Antibody variants against a putative endonuclease

A tryptophan on a loop, next to a stretch of helical surface, was the most distinctive residue of this site on a putative endonuclease. The binder was an antibody Fv. All structures and binding outcomes here were predictions, with no measured affinities behind them.

Target: MTRINVVPTTELTNKHLMAEYRELPRIFTEVKKKVINGISVNDLTQPEHYKMGQGHVMFFMSRCGWLIHRYVMLHDELIRRGYSLNDEMYTSIVNGVNDIPMEFMDWYEPTDSAMTINRARITDRLNN

Starting Fv: VH: EVQLQESGAELMKPGASVKISCKATGYTVSGRNVEWIKQRPGHSLEWIGEINIESGYAYYNEKVKGKVTFTADASSNTAYMQLSSLTSEDSAVYYCARIYRGGIYWGQGTTLTVSS VL: DIELTQSPATLSVTPGDSVSLSCRASQSAYSYLHWYQQKSHESPRLLIKYTILRESGIPSRFSGSGSGTDFTLSINSVETEDFGVYFCQQDDEKPSTFGGGTKLDIK

A model of the two together, with the target as the first chain:
């Protein structure tokens, strides 16, 4: 299950930070599969807003420009926390984003509403 | 495609003021922040600051305090930079850009020449 | 402010040579370090973002490496179209800052 947080990386627990770092590149893989199959960004059925559950991943498939920025933030925060990460894998994922057509590389600015939804989910996961 | 289009070159006298525009076009433009960069001939690039086109909130490099004023018009997706009390040190190319996204979008530059 | 120091200031090479351009930060910029090429009378052209990510359309002979305070732009087998000035830029903290540039000249 791929979950993308939109709050600052400093707000995440080590567990949530590492999970997002490992899971985020799956979205790049799914977008590349769609491109190979001739699917354009206009063929995507995306929710209008950031949400949890069904449609969460689809919301981000056109926003890979922000996703790579998020991936770098996750990597740097993990390094700042003292983790040793696989440099070869990181380099491969980062360079591989160049294969994604520009129409899928849109920017995204997390809204206060999106952060509220995300913080509520994070709190929920910590209490269960 | 996103493009940043700047206003044309300016020849100005010392003591004058000038206003440079930067219009963002394209279907993917958020219209959020426009950043301004100065480059004097033979010198490196200098970040002047930024303005959010929607809110009008501006952040200035301390080095340009009192020299520069940013404004914006959200309806036309245009940012403006005004330089006041011009001197020869203000002669430069001025770029608008989006730097905090790895400099993905750059205007073509506006050449300002301040000469008596 | 994070000061970026580029070296060498000028690098004279023959096409086909491989080169490395250095950018050193006065404090850690983490991976928020970008490389630009600028030709005379043109806007800067983004080459590498986030230390290692090559921008779309940039030839594979360009690569970036480093982290924290020490960053390198490598050009494997320089071509005549590569001559110009190269700048590094950090956007970890405001104000964003640029290095002084390295001029890549033909020998």
């Amino acid at each position: 299950m791929t979950r993308i947080n939109v709050v600052p990386t400093t707000e995440l627990t080590n567990k949530h930070l590492m999970a997002e770092y490992r899971e985020l590149p799956r979205i790049f893989t799914e977008v590349k599969k769609k491109v190979i199959n001739g699917i354009s960004v206009n063929d995507l059925t995306q929710p209008e807003h950031y949400k949890m559950g069904q449609g969460h991943v689809m919301f981000f498939m056109s926003r890979c420009g922000w996703l790579i920025h998020r991936y770098v933030m996750l990597h740097d925060e993990l390094i700042r926390r003292g983790y040793s990460l696989n440099d070869e894998m990181y380099t491969s994922i980062v360079n591989g984003v160049n294969d994604i057509p520009m129409e899928f590389m849109d920017w995204y600015e997390p809204t206060d509403s999106a952060m509220t939804i995300n913080r509520a989910r994070i709190t929920d996961r910590l209490n269960n | 495609e996103v493009q940043l289009q700047e206003s044309g070159a300016e020849l100005m006298k010392p003591g004058a003021s000038v206003k440079i525009s930067c219009k963002a076009t394209g279907y993917t433009v958020s219209g959020r922040n426009v950043e301004w960069i100065k480059q004097r001939p033979g010198h490196s690039l200098e970040w002047i600051g930024e303005i959010n086109i929607e809110s009008g909130y501006a952040y200035y490099n301390e080095k340009v305090k009192g020299k520069v004023t940013f404004t914006a018009d959200a309806s036309s997706n245009t940012a403006y930079m005004q330089l006041s009390s011009l001197t020869s040190e203000d002669s430069a190319v001025y770029y608008c850009a989006r730097i905090y996204r790895g400099g993905i979008y750059w205007g073509q530059g506006t050449t300002l020449t301040v000469s008596s | 402010d994070i000061e970026l120091t580029q070296s060498p200031a000028t690098l004279s090479v023959t096409p086909g040579d491989s080169v490395s351009l250095s950018c050193r930060a006065s404090q850690s910029a983490y991976s928020y370090l970008h490389w630009y090429q600028q030709k005379s009378h043109e806007s800067p052209r983004l080459l590498i973002k986030y230390t290692i990510l090559r921008e779309s359309g940039i030839p594979s002979r360009f690569s970036g490496s480093g982290s924290g305070t020490d960053f390198t732009l490598s050009i494997n087998s320089v071509e005549t179209e590569d001559f110009g000035v190269y700048f590094c830029q950090q956007d970890d903290e405001k104000p964003s800052t640029f290095g002084g540039g390295t001029k890549l000249d033909i020998k």

Numbering ran sequentially along each chain. Antibody residues are marked heavy or light, and the rest belong to the target. Each variant was built on the best design so far, the incumbent, and compared with it.

The run began with heavy Y100->K, an aromatic ring exchanged for a flexible cation in CDR-H3. The tyrosine had no assignable partners, since the starting Fv could not be placed reliably on the target. The variant ranked worse and was dropped. Its placement was also uncertain, so no contacts explained the result.

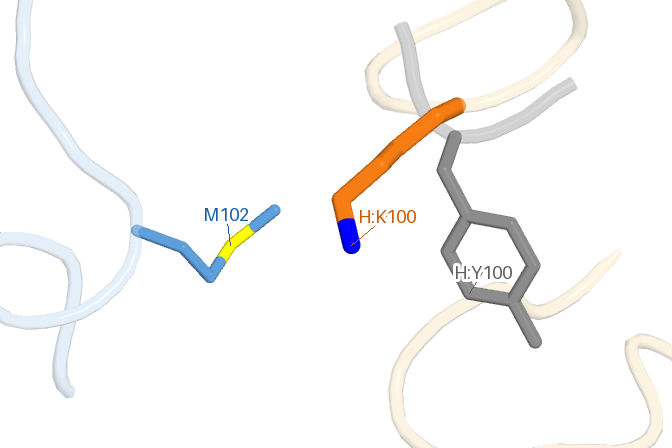
Heavy Y100->K near target M102, with the old binder laid onto the new pose; close-ups show the old side chain gray, the new one orange and target residues blue. Dashes in these pictures mark polar contacts in a single prediction; some don't hold up in repeat predictions, and the text doesn't count them.

Heavy V29->G removed a branched side chain from CDR-H1, again with no known partners. The modelled interface improved, and this became the incumbent. The Fv now took a defined position, with the glycine just grazing D106. So slight a contact hardly explained the gain; losing the valine may have relieved crowding or let the loop bend differently.

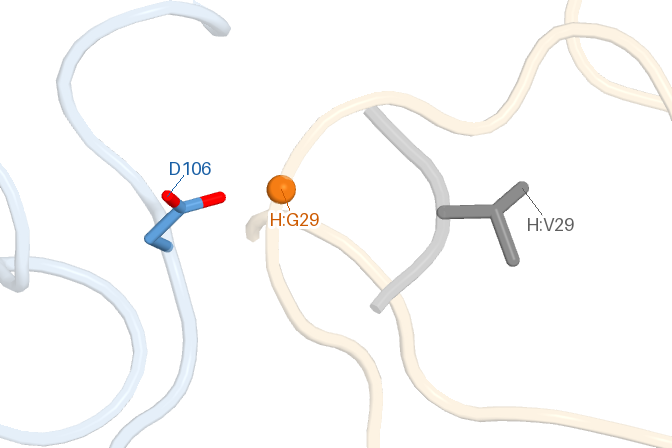
Heavy V29->G beside target D106, with the old binder laid onto the new pose.

Light L53->E put a carboxylate in CDR-L2, where the leucine had rested against V94. It scored far below the incumbent, and the complex lost its defined arrangement. A charge is costly to strip of water, and a valine presumably offered nothing in return.

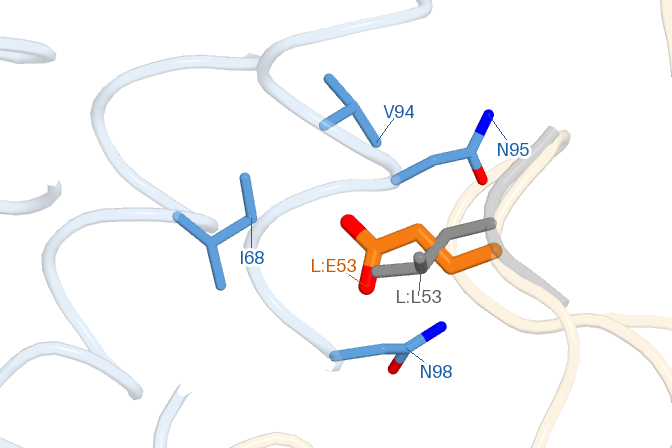
Light L53->E laid onto the earlier pose, with target I68, V94, N95 and N98.

In CDR-L1, light Y30->K replaced a ring that lay against D76 and R80. The swap was computed to be strongly unfavorable, leaving no trustworthy placement. Although lysine might have paired with D76, it probably gave up a flat packing surface while bringing a like charge toward R80.

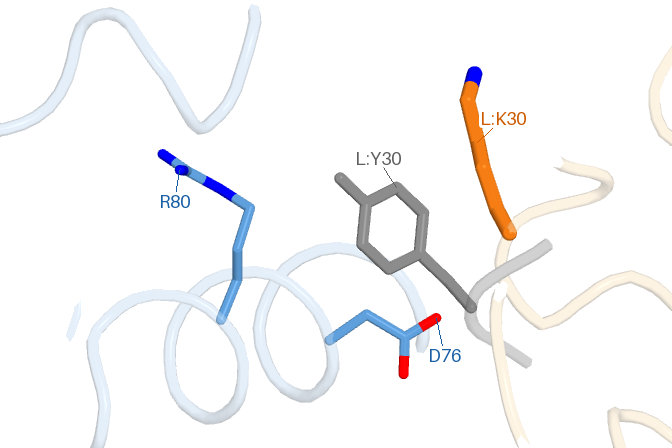
Light Y30->K with target D76 and R80.

Next door, light S31->Y enlarged a serine that hydrogen-bonded to D76 through both backbone and side chain. The modelled interface deteriorated sharply, and the Fv no longer settled in a clear position. The tyrosine's hydroxyl likely reached too far out to stand in for the serine's.

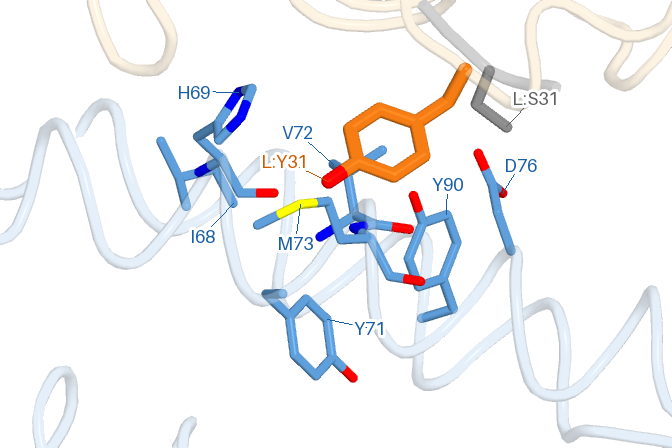
Light S31->Y laid onto the earlier pose, among target residues including V72, M73, D76 and Y90.

Heavy G29->T + heavy S30->R + heavy R101->A + light Y50->P changed three loops together. Heavy G29 had brushed D106, and heavy S30 both D106 and W107. Heavy R101 had lain along M102, E103 and M105 and formed a salt bridge with D106, while light Y50 had covered H69 and V72 and hydrogen-bonded to H69. The combination ranked far worse and gave no dependable pose. Losing the arginine or the ring seemed a likely cause, but the swaps could not be separated.

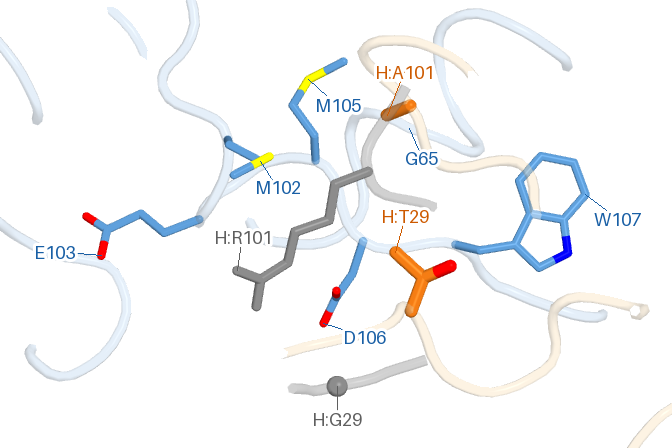
Heavy R101->A + heavy G29->T laid onto the earlier pose, near target M102, E103, M105, D106 and W107.

Heavy R101->M changed that CDR-H3 arginine alone, the partner of M102, E103, M105 and D106. This variant scored far below the incumbent and could not be placed with confidence. Methionine kept a long, flexible chain, which suggested that packing was insufficient without the charged, hydrogen-bonding tip.

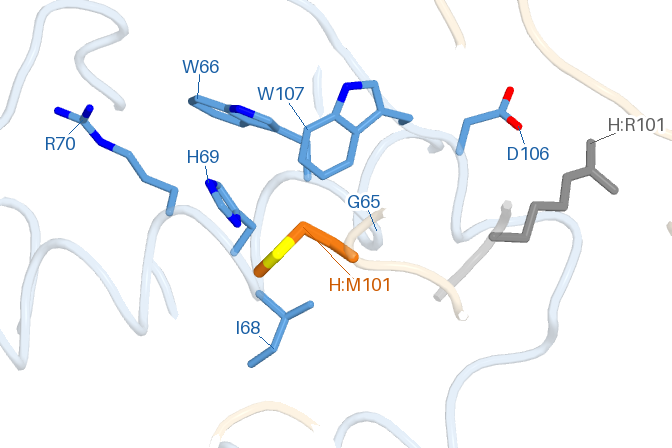
Heavy R101->M laid onto the earlier pose, with target residues including W66, H69, D106 and W107.

Then came heavy T28->F + heavy R32->E + light Y30->K + light I52->L. Heavy T28 had skimmed D106, heavy R32 had leaned on W107, light Y30 had met D76 and R80, and light I52 had nestled against Y90, T91 and V94. The set was computed to be highly unfavorable, with no clear binding geometry. Light Y30->K had been damaging alone and may have sufficed here, so the other swaps remained unjudged.

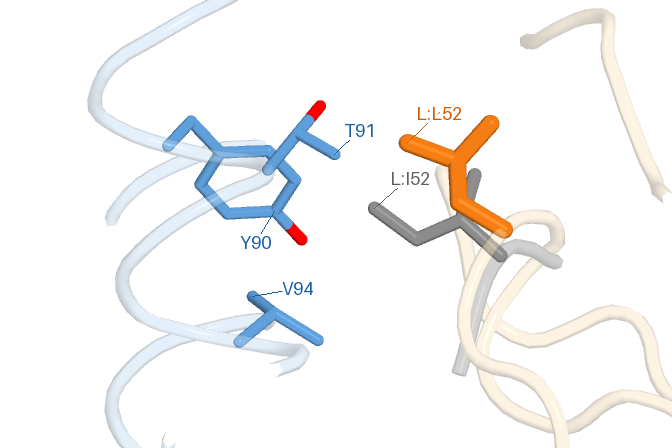
Light I52->L laid onto the earlier pose, with target Y90, T91 and V94.

In heavy S30->T + heavy R98->Y + light Y32->F + light E55->M, the old residues had mixed roles. Heavy S30 had lightly touched D106 and W107, and light Y32 had sat against H69, V72 and M73, hydrogen-bonding to the M73 backbone. Heavy R98 and light E55 had no persistent target partners. The modelled interface improved greatly, and all four swaps were carried forward.

Heavy T30 now made a backbone-to-backbone hydrogen bond with W107, perhaps because its branched side chain steadied the loop. Light F32 kept the ring's packing without the hydrogen bond, while heavy Y98 and light M55 still had no steady contact. Elsewhere, light Y50 reached I68, and light R54 gained a backbone hydrogen bond to N95. The Fv seemed better seated overall, though no single swap could take the credit.

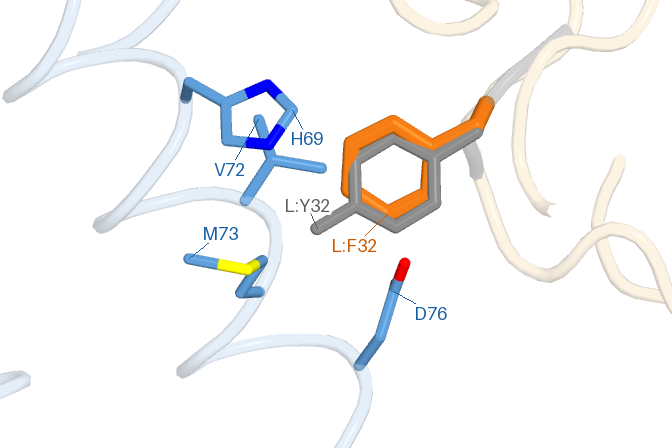
Light Y32->F with target H69, V72, M73 and D76.

Heavy I53->P + light I52->N + light L53->K + light D92->Y followed. Light I52 had covered Y90, T91 and V94, and light L53 had by now spread across V94, N95 and V97; the other two had no regular contact. The variant ranked far worse, and its pose shifted.

Light K53 formed a salt bridge with D87, hydrogen-bonded to T91 and took over the patch vacated by light N52. Light Y92 met M73, while heavy P53 stayed unengaged. Heavy V2, heavy R32 and heavy Y98 picked up M102, but heavy R101 lost M102, E103 and its D106 salt bridge. The new contacts apparently did not repay the loss of the old ones.

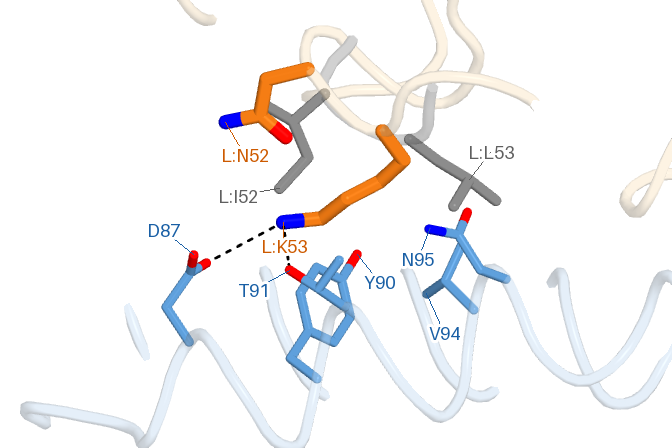
Light L53->K + light I52->N with target D87, Y90, T91, V94 and N95, the old binder laid onto the new pose.

Light S31->I put a branched hydrocarbon in place of the serine bonded to D76. It scored far below the incumbent, and no reliable pose emerged. The likely trouble was added bulk beside a carboxylate that had lost its hydroxyl partner.

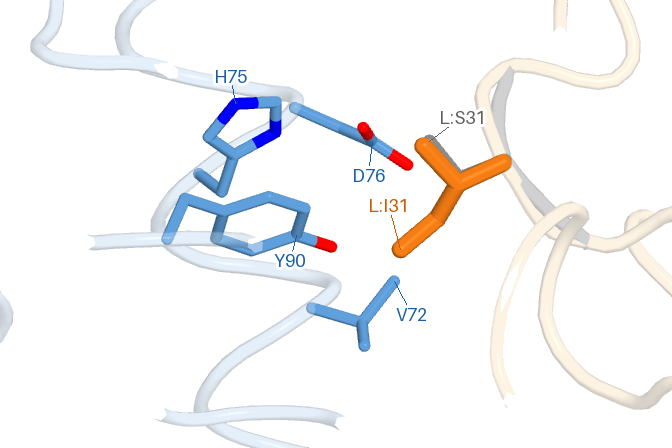
Light S31->I laid onto the earlier pose, with target V72, H75, D76 and Y90.

Heavy G31->N added a small amide to CDR-H1, where the glycine had only grazed W107. The ranking was essentially unchanged, and the incumbent stayed. The asparagine found no lasting partner, consistent with a position at the interface's edge.

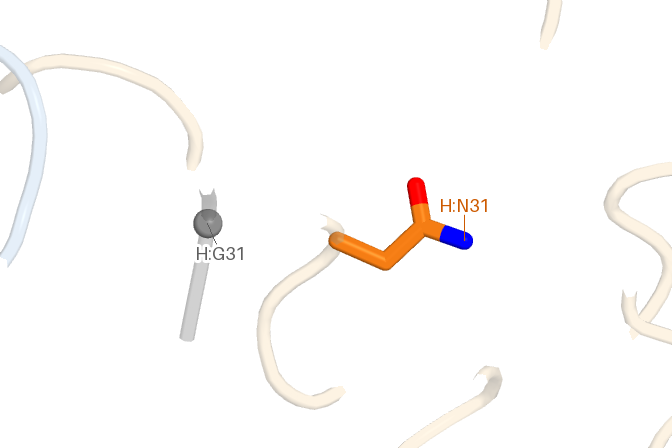
Heavy G31->N, with no target residue close enough to be drawn.

Light S31->H offered D76 an imidazole in place of the serine's hydrogen-bonding hydroxyl. The modelled interface deteriorated severely, and the placement became uncertain. Histidine can donate a hydrogen bond, yet it fared like tyrosine and isoleucine, which pointed to size as the shared problem.

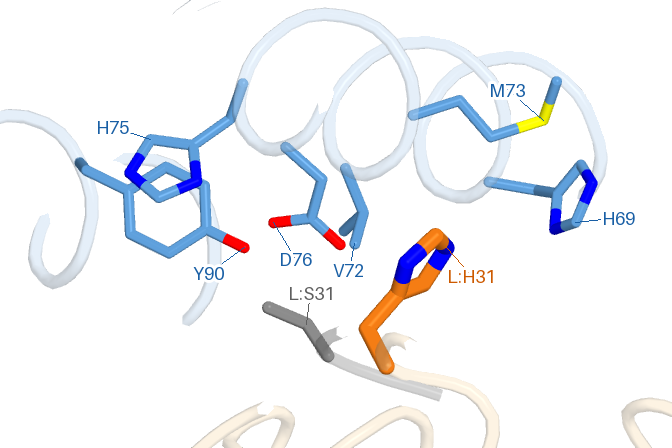
Light S31->H with target H69, V72, M73, H75, D76 and Y90.

Heavy R32->T shortened and neutralized the CDR-H1 side chain lying against W107. It scored about level with the incumbent and was not kept. Threonine still met the tryptophan, so that contact appeared to need neither length nor positive charge.

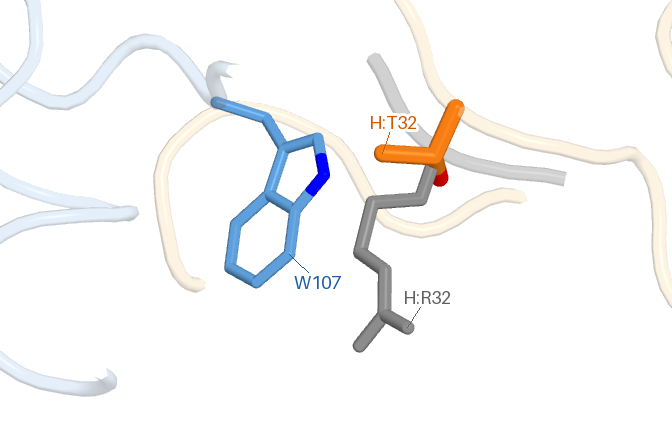
Heavy R32->T beside target W107.

Light I52->A trimmed to a methyl the side chain that fitted against Y90, T91 and V94. The swap was computed to be very unfavorable, and the Fv had no convincing position. Alanine was probably too small to cover this largely nonpolar patch of helix.

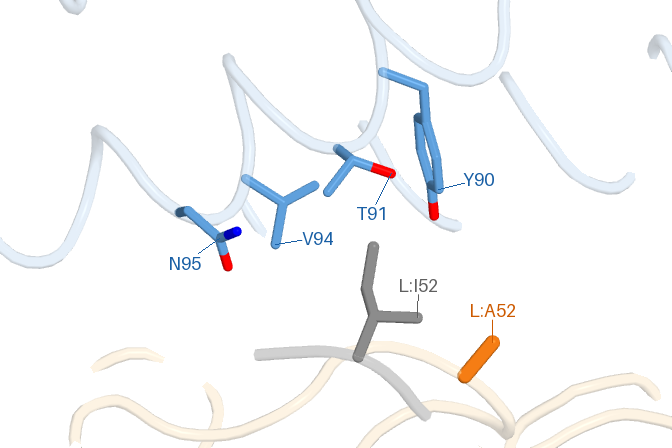
Light I52->A with target Y90, T91, V94 and N95.

Another variant combined heavy G29->S + heavy R101->T + light Y30->F + light Y50->F. Heavy G29 had brushed D106, and heavy R101 had a hydrogen bond to the M102 backbone alongside its packing and D106 salt bridge. Light Y30 had lain on D76 and R80, and light Y50 on I68, H69 and V72, with a hydrogen bond to H69. The variant ranked far worse.

Heavy T101 now sat against G65 and I68 and hydrogen-bonded to the G65 backbone. Heavy S29 and heavy Y27 hydrogen-bonded to D106, while heavy Y100 and heavy Y105 met M102. Light F30 kept only D76, and light F50 kept its packing without the hydrogen bond. Given the methionine result, losing the arginine was the leading suspect, although this variant did not isolate it.

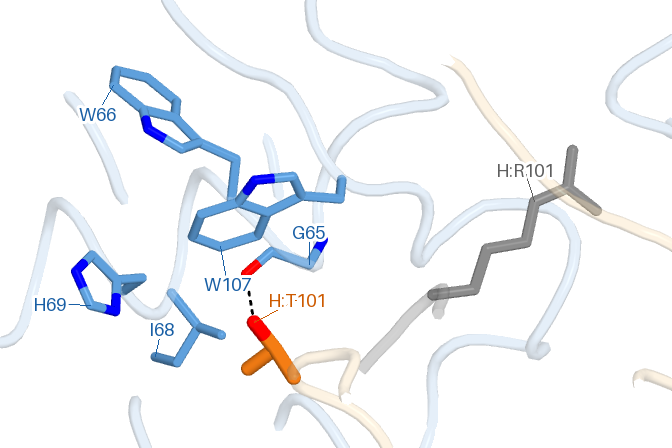
Heavy R101->T with target G65, W66, I68, H69 and W107, the old binder laid onto the new pose.

Heavy I99->E introduced an acid into CDR-H3 at a residue with no sustained target contact. It scored above the incumbent and replaced it. The glutamate made no steady contact either, and the hydrogen bonds from light Y50 to H69 and light R54 to N95 disappeared. The contacts did not explain the gain; an effect on loop shape was one possibility.

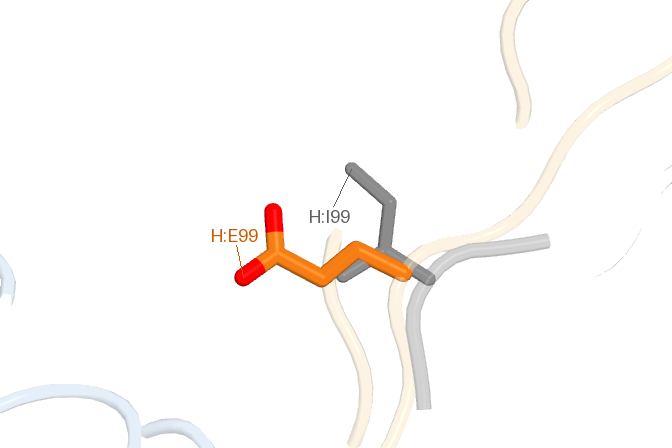
Heavy I99->E, with no target residue near enough to be shown.

That variant was the best overall, ranking far better than the start, with a confidently predicted interface. It carried heavy V29->G + heavy S30->T + heavy R98->Y + heavy I99->E + light Y32->F + light E55->M.

Final Fv: VH: EVQLQESGAELMKPGASVKISCKATGYTGTGRNVEWIKQRPGHSLEWIGEINIESGYAYYNEKVKGKVTFTADASSNTAYMQLSSLTSEDSAVYYCAYEYRGGIYWGQGTTLTVSS VL: DIELTQSPATLSVTPGDSVSLSCRASQSAYSFLHWYQQKSHESPRLLIKYTILRMSGIPSRFSGSGSGTDFTLSINSVETEDFGVYFCQQDDEKPSTFGGGTKLDIK

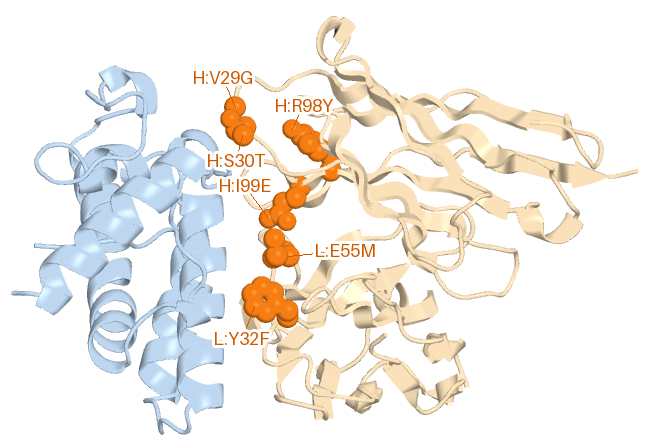
The whole final complex, with the target pale blue, the binder pale orange and side chains that differ from the start as orange spheres.

Taken together, the predictions favored a light chain spread over the target's helices. That meant a small hydrogen-bonding residue, light S31, facing D76, and aromatic rings nearby: light Y30 against D76 and R80, light F32 against H69, V72 and M73, and light Y50 against I68, H69 and V72. Ring packing seemed to matter more than hydrogen bonding at the latter two, though neither was changed alone. Around V94, the preference was for substantial aliphatic side chains, light I52 and light L53, with light R54 adding a backbone hydrogen bond to N98 in the final model.

On the heavy chain, the predictions favored arginine at 101, spanning M102, E103 and M105 and pairing with D106. W107 was held by the backbone of heavy T30 and by packing from heavy R32, where threonine served about as well. Glycine at heavy 29 and glutamate at heavy 99 helped with little or no direct contact. For predicted binding, the changes to avoid were enlarging light S31, shrinking light I52, putting an acid at light 53 or a lysine at light 30, and giving up heavy R101.